Researcher: The target is a DUF2487 family protein from Thermoflavimicrobium, and the binder is a nanobody. Both chains are numbered sequentially along the sequences shown.

Target: MGIMRLMDMNTTEWQQFAPYIDTLCIPISSFSLQEKQLNRLQAQRVEQITKRFEKKLMGRVLLLPPISYVGKDSSVFLSYLNEVMTDLSQLSFHYLILVIDGQYKYIEEVDLTHLSFMDSVVHMVPTIEAELDEAAKEEMIDQEIMKLYNKTLKIWQTNI

Starting nanobody: EVQLVESGGGLVQPGGSLRLSCAASGRTVSDLNTGWFRQAPGQEREFVALIYAFSSSTDYSDSAKGRFTISRDNAKNTVYLQMNSLKPEDTGVYFCAALVVGPGFGMYWGQGTQVTVSS

Folding the sequences together gives this model.
């Protein structure tokens, strides 16, 4: 069974599939070790969403490794993201999908219109409260996956 | 379980045209990333053109741009490669290849059709 994740794909598979892959998916999330507490729950949710999303559309979507920033200067991180996306936009990819931990609202302001992608999705993942039961958490994750899936189909089907 | 059957190859003079067909069965062509690849004797198989699943987006190799057009006909479940202004260096076996997007992921190849551009 093939996979379309940069970190998990072998070179032989990539050579076969590369002409068909035109959509990049980048997870953006962070963690905290404040007071030596392991705060990563929302990063794990973004990972679940993007991995399950990739499986629904494997063959056209490539999932990149997540980008994290634990610093406090949002302008530094936005500049870094802009440089990464600019470089990626100059490769043979038509679409960019960002899947972002919603607690980093300043990233939603990123301007993608100057990049050469045909279209893009900026998807903010809302915080999933730890006290919800497991069935409610899973339903929220499923809802986010389907929103992302539908947004992706829409940009694929819209002429820009 | 997807089957691809190419047709439309043949012998043509330089400057001529051919239209290749890739008829698909087992899946609708709208769910397929479908591409054309070619291989000349003693050379590696090379990308020519593709049309993406769920859209009308296309890509072409540098040698195909401006001369070749890939298209999809959903009613006939067929992908076409219109080749114009053919050159001797276009000679080779042309393969249709499809990659199923999403559930049922897998890659499928046709048998190939010979294109010969010669006076």
């Amino acid at each position: 069974m093939g996979i379309m994740r940069l970190m998990d794909m072998n070179t032989t598979e990539w050579q076969q599939f590369a002409p068909y892959i035109d959509t990049l998916c980048i997870p953006i999330s962070s963690f905290s070790l404040q007071e030596k507490q392991l705060n990563r729950l929302q990063a794990q949710r973004v990972e679940q969403i993007t991995k399950r999303f990739e499986k629904k559309l494997m063959g056209r979507v490539l999932l990149l490794p997540p980008i994290s920033y634990v610093g406090k200067d949002s302008s530094v991180f936005l500049s870094y993201l802009n440089e990464v996306m600019t470089d990626l936009s100059q490769l043979s990819f038509h679409y960019l999908i960002l899947v972002i931990d919603g607690q980093y609202k300043y990233i939603e302001e990123v301007d993608l219109t100057h990049l050469s992608f045909m279209d893009s999705v900026v998807h903010m993942v809302p915080t999933i409260e730890a006290e919800l039961d497991e069935a409610a958490k899973e339903e929220m994750i499923d809802q986010e996956i389907m929103k992302l899936y539908n947004k992706t189909l829409k940009i694929w089907q819209t002429n820009i | 379980e997807v089957q691809l059957v190419e047709s439309g190859g043949g012998l043509v003079q330089p400057g001529g045209s051919l239209r290749l067909s890739c008829a698909a069965s087992g899946r609708t062509v709208s769910d397929l990333n479908t591409g054309w690849f070619r291989q000349a004797p003693g050379q590696e198989r090379e990308f020519v053109a593709l049309i993406y699943a769920f859209s009308s987006s296309t890509d072409y190799s540098d040698s195909a741009k401006g001369r070749f057009t890939i298209s999809r006909d959903n009613a006939k479940n067929t992908v076409y490669l219109q080749m114009n202004s053919l050159k001797p260096e276009d000679t080779g076996v042309y393969f249709c290849a499809a990659l199923v997007v999403g559930p049922g992921f897998g890659m499928y190849w046709g048998q190939g059709t010979q294109v010969t551009v010669s006076s």

Modeller: The structures here are computed models, and whether each edit strengthens or weakens binding is likewise a computed prediction that no measurement has confirmed.

Researcher: Take the starting nanobody as the best design so far. What happens with Asn33→Phe + Leu50→Pro + Phe54→His, one edit in CDR1 and two in CDR2?

Modeller: This design ranks far worse, so the start stays in place. In the start, Asn33's side chain hydrogen-bonds to the backbone of target Tyr20 and Gly59 and packs against Tyr20. Leu50 rests on target Pro19 and Tyr20, while Phe54 lies against target Leu153 and Trp156. With all three changed, the model finds no placement it can trust, so there are no new contacts to read. The loss belongs to the set, and nothing here says which edit matters most.

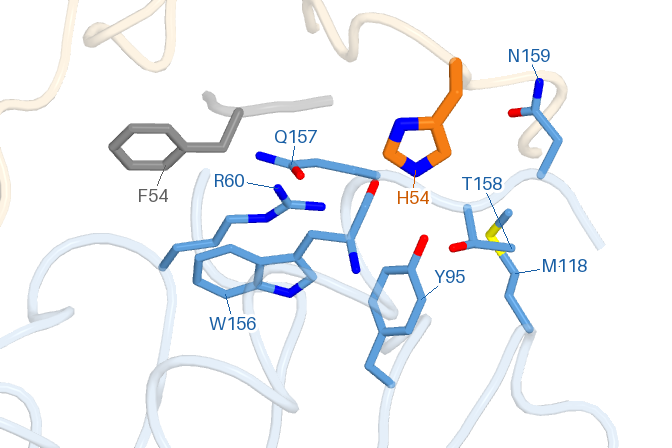
Phe54→His laid onto the earlier design's pose, near target Arg60, Tyr95 and Trp156, with the old side chain gray, the new one orange and the target's residues blue. Throughout, dashed lines are the polar contacts of just the one model drawn; the text goes by what most predictions agree on, which may be fewer bonds.

Researcher: Leu50 can be tested alone. What does Leu50→Asp do, putting an acid in place of a greasy CDR2 side chain?

Modeller: Predicted affinity is about unchanged, so the edit isn't carried forward. Leu50 packs on target Pro19 and Tyr20; Asp50 keeps the Tyr20 contact and loses the one with Pro19. The contacts don't explain why losing that greasy contact costs so little.

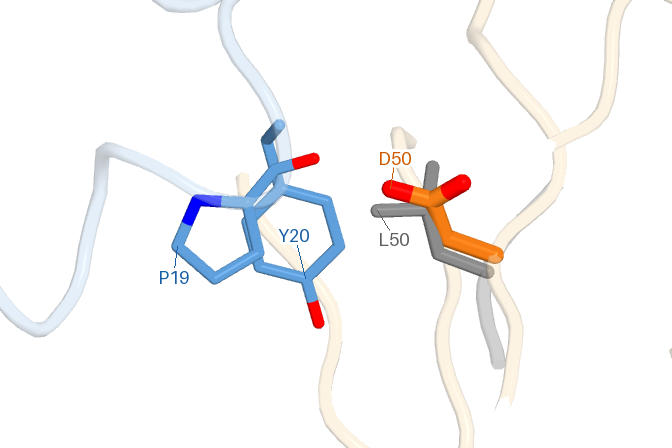
Leu50→Asp, with target Pro19 and Tyr20.

Researcher: And at the same position, Leu50→Phe, which stays hydrophobic but adds an aromatic ring?

Modeller: It is predicted to bind far more weakly, and the start remains the best design so far. Leu50's packing on Pro19 and Tyr20 is replaced by no dependable pose at all. A likely reason is size: the ring is bulkier than leucine, and there may be no room for it between the binder and this part of the target.

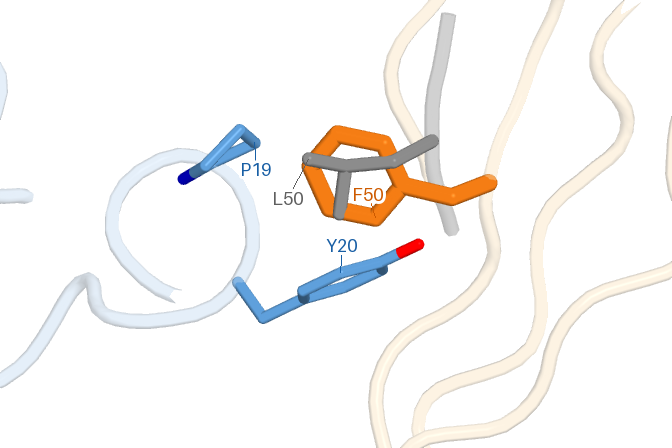
Leu50→Phe, with target Pro19 and Tyr20.

Researcher: Further along CDR2, what about Asp59→Leu, trading a charge for a hydrophobic side chain?

Modeller: This design ranks better and becomes the best design so far. Asp59 does little in the start, only grazing target His94. Leu59 makes a similarly light contact with target Pro19 instead. Nearby, the side chain of binder Tyr52 gains a hydrogen bond to the backbone of Pro19. The gain probably reflects a greasy side chain suiting the neighborhood of a proline better than a charge with no firm partner.

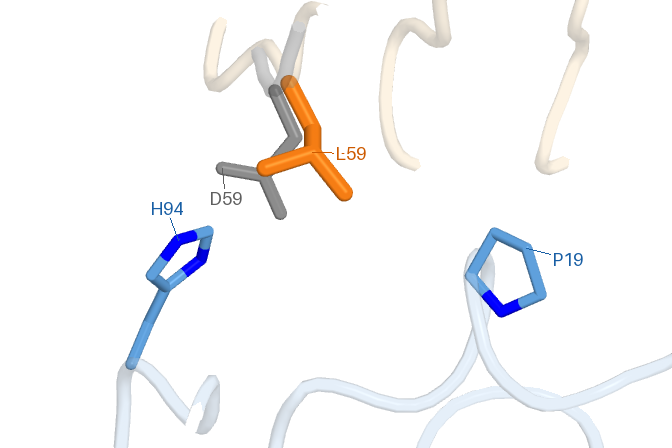
Asp59→Leu, with target Pro19 and His94.

Researcher: With Leu59 in place, return to CDR1. How does Asn33→Ser fare, a smaller side chain that is still polar?

Modeller: Predicted affinity rises, and Ser33 is carried forward. Asn33 hydrogen-bonds to the backbone of Tyr20 and Gly59; Ser33 gives up both bonds and keeps only its packing on Tyr20. Elsewhere, Leu59 now packs properly on Pro19, while binder Val101 loses its contact with Gly59. Fewer hydrogen bonds, yet a better rank, suggests that a small side chain at this spot is worth more than the bonds a larger one can make.

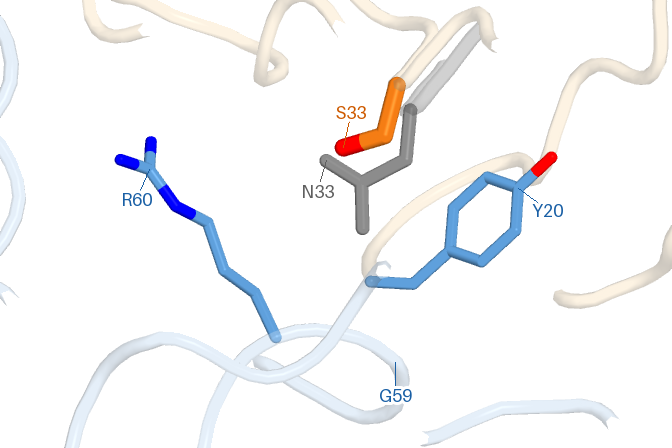
Asn33→Ser, with target Tyr20, Gly59 and Arg60.

Researcher: Next come three edits together: Ser57→Arg in CDR2, plus Leu99→Met + Val101→Ile in CDR3. What does that set do?

Modeller: The set is predicted to bind more tightly, and all three edits join the best design so far. Ser57 had a hydrogen bond to target Tyr95. Arg57 reaches other partners, packing on His94 and Met118 while its side chain hydrogen-bonds to the backbone of target Ile160. Met99 touches the same residues as Leu99 did: Phe17, Tyr20 and Gly59. Residue 101 keeps its packing on target Leu57 but swaps Arg60 for Gly59. The backbone of binder Gly35 also gains a hydrogen bond to Tyr20. Arginine's longer reach may help, but this design alone can't divide the credit.

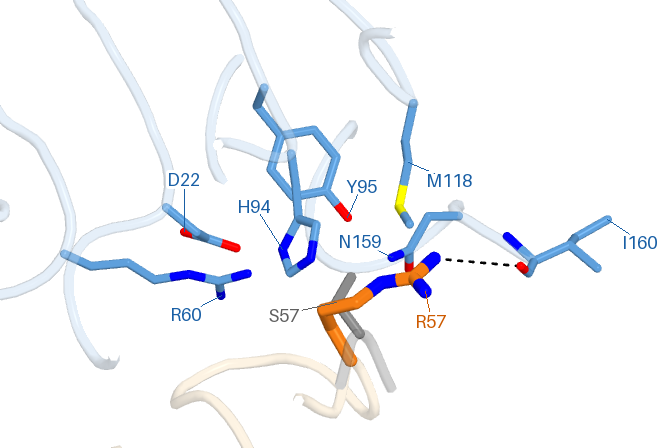
Ser57→Arg, with target His94, Tyr95, Met118 and Ile160 among the residues drawn.

Researcher: Position 33 now holds serine. What if it becomes a long, positively charged side chain, Ser33→Arg?

Modeller: The design ranks far worse, and Ser33 stays. Serine sits snugly on Tyr20, whereas with Arg33 the model can't place the nanobody with any confidence. The side chain is both much larger and charged, and either could be the problem at such a tight contact.

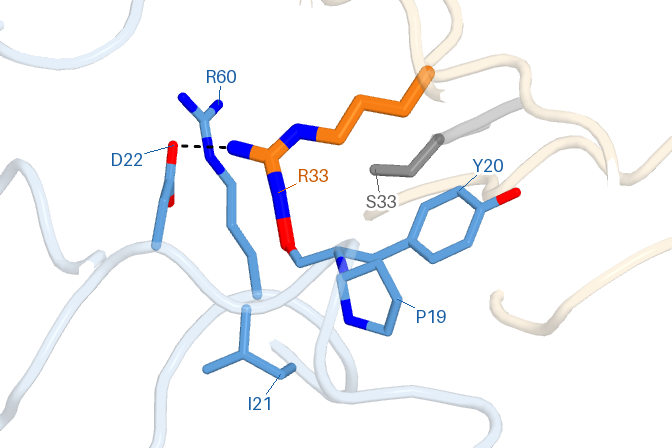
Ser33→Arg, with target Pro19, Tyr20, Ile21, Asp22 and Arg60.

Researcher: Gly35, also in CDR1, has no side chain. What does the modest step Gly35→Ser bring?

Modeller: Predicted affinity falls, so glycine is kept. Gly35 offers Tyr20 a hydrogen bond from its backbone. Ser35 both hydrogen-bonds to Tyr20 and packs on it, which looks like a gain locally. But binder Phe37 loses its packing on Tyr20, and the backbone of binder Ala97 loses its hydrogen bond to the same residue. Even a small added side chain may disturb the neighbors that share Tyr20.

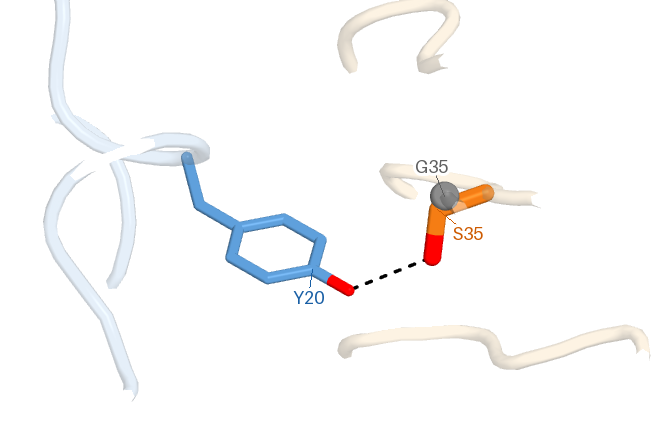
Gly35→Ser, with target Tyr20.

Researcher: Can the CDR3 methionine be judged by itself? Try Met99→Leu, which restores the original residue there and leaves Arg57 and Ile101 alone.

Modeller: It ranks worse, so Met99 stays. This isolates one member of the earlier set: methionine contributes to the predicted gain in this background. Both side chains pack on Phe17, Tyr20 and Gly59, so the list of direct contacts doesn't separate them. What does change is that Gly35's backbone hydrogen bond to Tyr20 disappears with leucine.

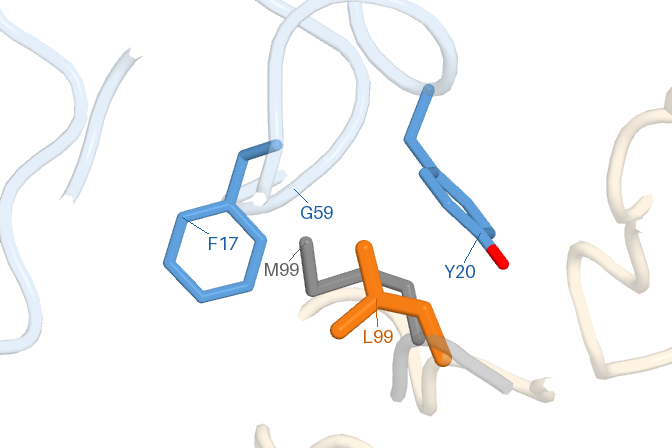
Met99→Leu, with target Phe17, Tyr20 and Gly59.

Researcher: Now a wider change across CDR1 and CDR2: Gly35→Phe + Leu50→Val + Phe54→His. Where does it land?

Modeller: It is predicted to bind far more weakly, and the best design so far is unchanged. Before the edits, Gly35's backbone bonds to Tyr20, Leu50 packs on Pro19 and Tyr20, and Phe54 covers Leu153 and Trp156. Afterward, no reliable pose survives. A large ring in place of glycine is a plausible culprit, but the three edits can't be separated here.

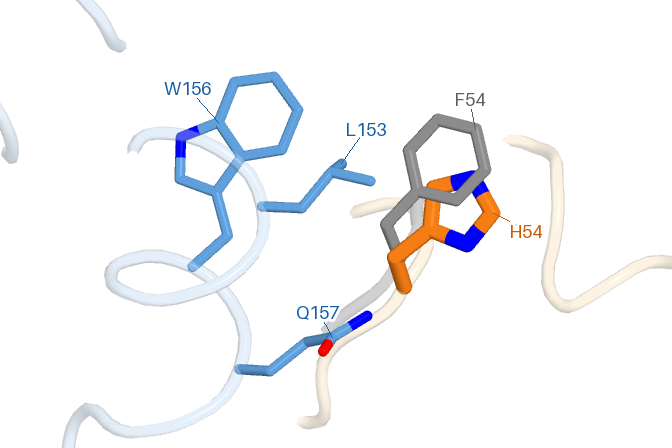
Phe54→His laid onto the earlier design's pose, with target Leu153, Trp156 and Gln157.

Researcher: What about Leu50→Val + Tyr52→Glu in CDR2, together with Met107→Arg in CDR3?

Modeller: Predicted affinity is far lower, and none of these edits is kept. Tyr52 has a busy role: it packs on target Tyr20, Asp22, Arg60 and His94, and its side chain hydrogen-bonds to the backbone of Pro19. Met107 packs on target Gln16, Phe17 and Tyr20, and Leu50 on Pro19 and Tyr20. The modelled complex loses its definition once all three change. Putting charges where two broad packing side chains sat probably hurts, though the share of each edit is unknown.

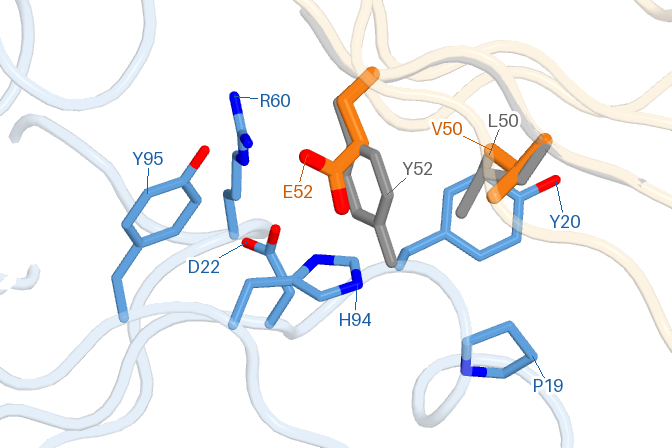
Tyr52→Glu and Leu50→Val laid onto the earlier design's pose, with target Pro19, Tyr20, Asp22, Arg60, His94 and Tyr95.

Researcher: Back to position 35 on its own: Gly35→Arg?

Modeller: This design ranks far worse, leaving Gly35 in place. The backbone hydrogen bond to Tyr20 gives way to a model with no believable binding pose. Serine at this position already ranks worse, and arginine is far bigger and charged, so crowding is a reasonable inference.

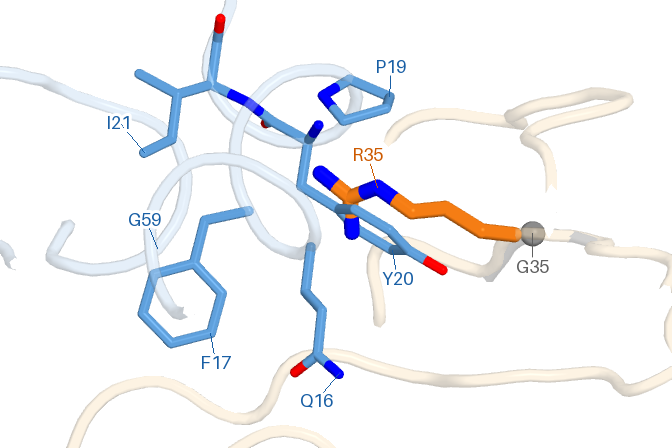
Gly35→Arg laid onto the earlier design's pose, with target Gln16, Phe17, Pro19, Tyr20, Ile21 and Gly59.

Researcher: Consider three aromatic positions at once: Tyr52→Arg + Phe54→Tyr in CDR2, and Phe105→Ala in CDR3.

Modeller: The design ranks worse, though this time the pose holds, and the best design so far stands. Arg52 forms a salt bridge with target Asp22 and side-chain hydrogen bonds to the backbone of Pro19 and Tyr20, but it loses Tyr52's packing on Tyr20, Arg60 and His94 and puts like charge close to Arg60. Tyr54 keeps Trp156 and exchanges Leu153 for Gln157. Phe105 packs on target Met4, Phe17, Met58 and Gly59; Ala105 retains only Met58. Binder Ser55 also loses its contacts with Arg60 and Trp156. The new polar contacts, including a salt bridge from Arg57 to Asp22, probably don't repay the lost packing, but no single edit can be blamed.

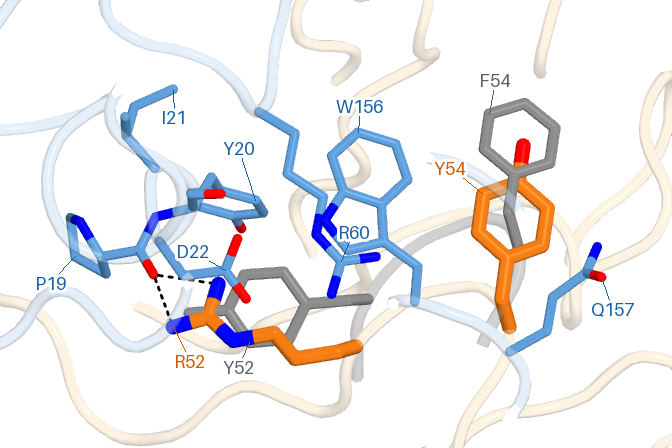
Tyr52→Arg and Phe54→Tyr, with target Asp22, Arg60, Trp156 and Gln157 among the residues drawn.

Researcher: Does a larger aromatic ring do better at 52? The edit is Tyr52→Trp, tested with Thr58→Gly in CDR2 and Val100→Ile in CDR3.

Modeller: Predicted affinity is lower, and Tyr52 remains. Trp52 still packs on Asp22, Arg60 and His94, but loses the packing on Tyr20 and the hydrogen bond to Pro19's backbone. Thr58 only brushed His94, and Gly58 has no lasting contact; residue 100 touches Met58 lightly either way. Ser55 again loses Arg60 and Trp156. The larger ring seems a poorer match than tyrosine, with the caution that two other edits came along.

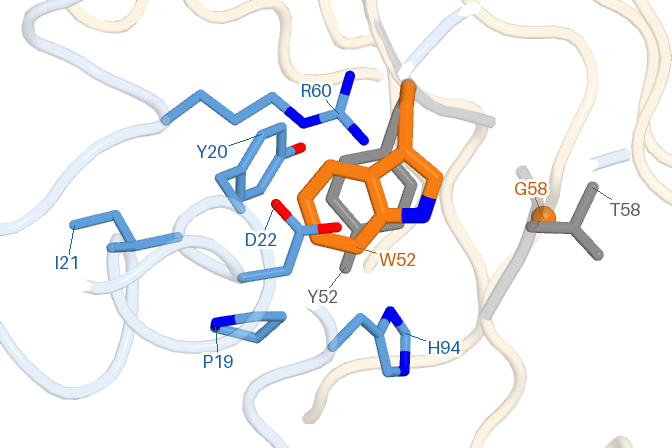
Tyr52→Trp and Thr58→Gly, with target Pro19, Tyr20, Ile21, Asp22, Arg60 and His94.

Researcher: Target Arg60 is positively charged. What does an acid beside it do, with Ala53→Asp in CDR2?

Modeller: It is predicted to bind far more weakly, so Ala53 stays. The backbone hydrogen bond from residue 53 to Arg60 survives, and Asp53 adds a salt bridge to that same arginine. Meanwhile Ser55 loses its hydrogen bond to Arg60 and its packing on Trp156, while Ile101 picks up Trp156. The pairing of opposite charges evidently doesn't compensate in the prediction, and these contacts don't fully explain so large a drop.

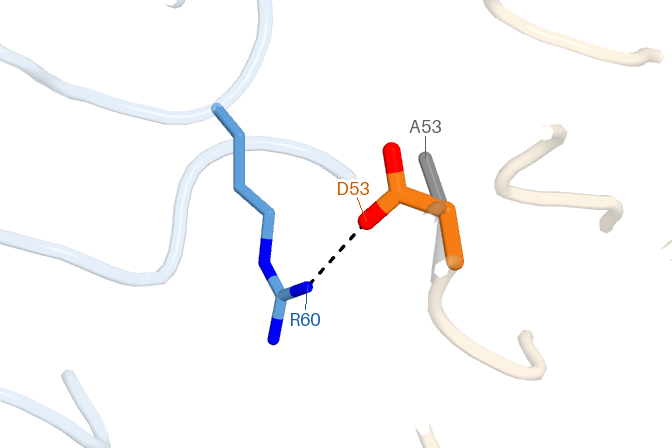
Ala53→Asp, with target Arg60.

Researcher: One polar option at 33 is longer than serine but uncharged. How does Ser33→Gln do?

Modeller: It ranks worse, and Ser33 is retained. Gln33 gains plenty: side-chain hydrogen bonds to the backbone of Tyr20 and Gly59, another to Arg60, and packing on both Tyr20 and Arg60. Yet Gly35's backbone bond to Tyr20 goes, as do Ser55's contacts with Arg60 and Trp156. As with asparagine, extra bonds seem not to offset the larger side chain.

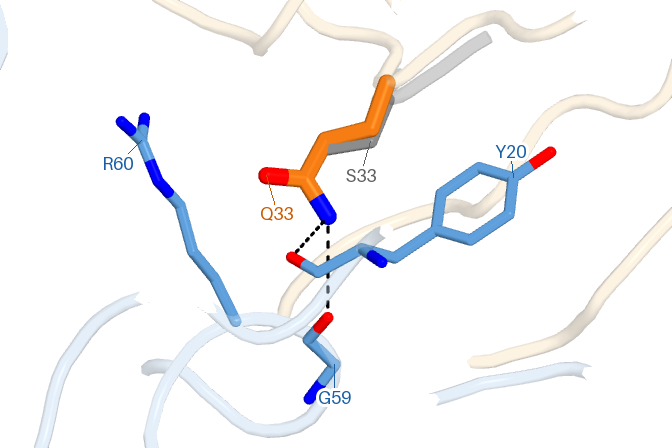
Ser33→Gln, with target Tyr20, Gly59 and Arg60.

Researcher: Which design is the overall best, then?

Modeller: It is the one carrying Asn33→Ser + Ser57→Arg + Asp59→Leu + Leu99→Met + Val101→Ile. It ranks far better than the start, with a confidently modelled interface.

Best design: EVQLVESGGGLVQPGGSLRLSCAASGRTVSDLSTGWFRQAPGQEREFVALIYAFSSRTLYSDSAKGRFTISRDNAKNTVYLQMNSLKPEDTGVYFCAAMVIGPGFGMYWGQGTQVTVSS

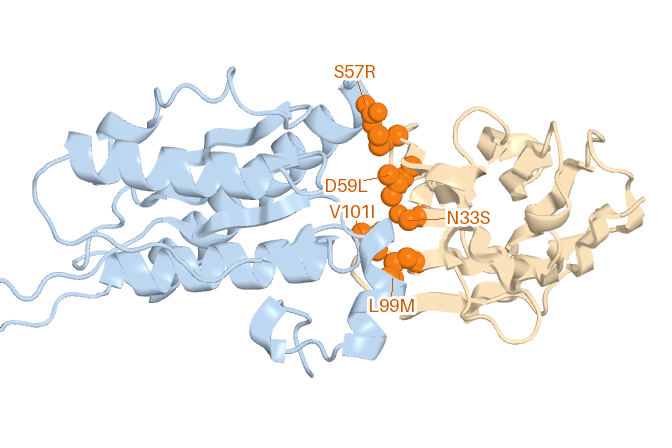
The whole final complex, with the target pale blue, the binder pale orange and the side chains that differ from the start shown as orange spheres.

Researcher: What does this target want from a binder?

Modeller: The predictions favor close, mostly hydrophobic packing around target Pro19 and Tyr20. Position 33 wants a small side chain: serine outranks asparagine and glutamine despite making fewer hydrogen bonds, and arginine is far worse. Position 35 wants glycine, since even serine ranks lower. At 50, leucine is a sound choice; aspartate ties with it in the starting design, but phenylalanine is far worse. Leucine at 59 is favored over aspartate, and methionine at 99 over leucine.

Other positions carry more doubt. Arg57 and Ile101 arrived in a winning set and were never tested singly. Tyr52, Phe54, Phe105 and Met107 make broad contacts, and every design that replaces any of them ranks worse, but always with several edits at once. Keeping these large side chains is the cautious choice.

The things to avoid are bulk at 33, 35 and 50, and an acid at 53, even though it pairs with Arg60. A new hydrogen bond or salt bridge is no guarantee of a better predicted binder here; check whether the neighbors keep their own contacts.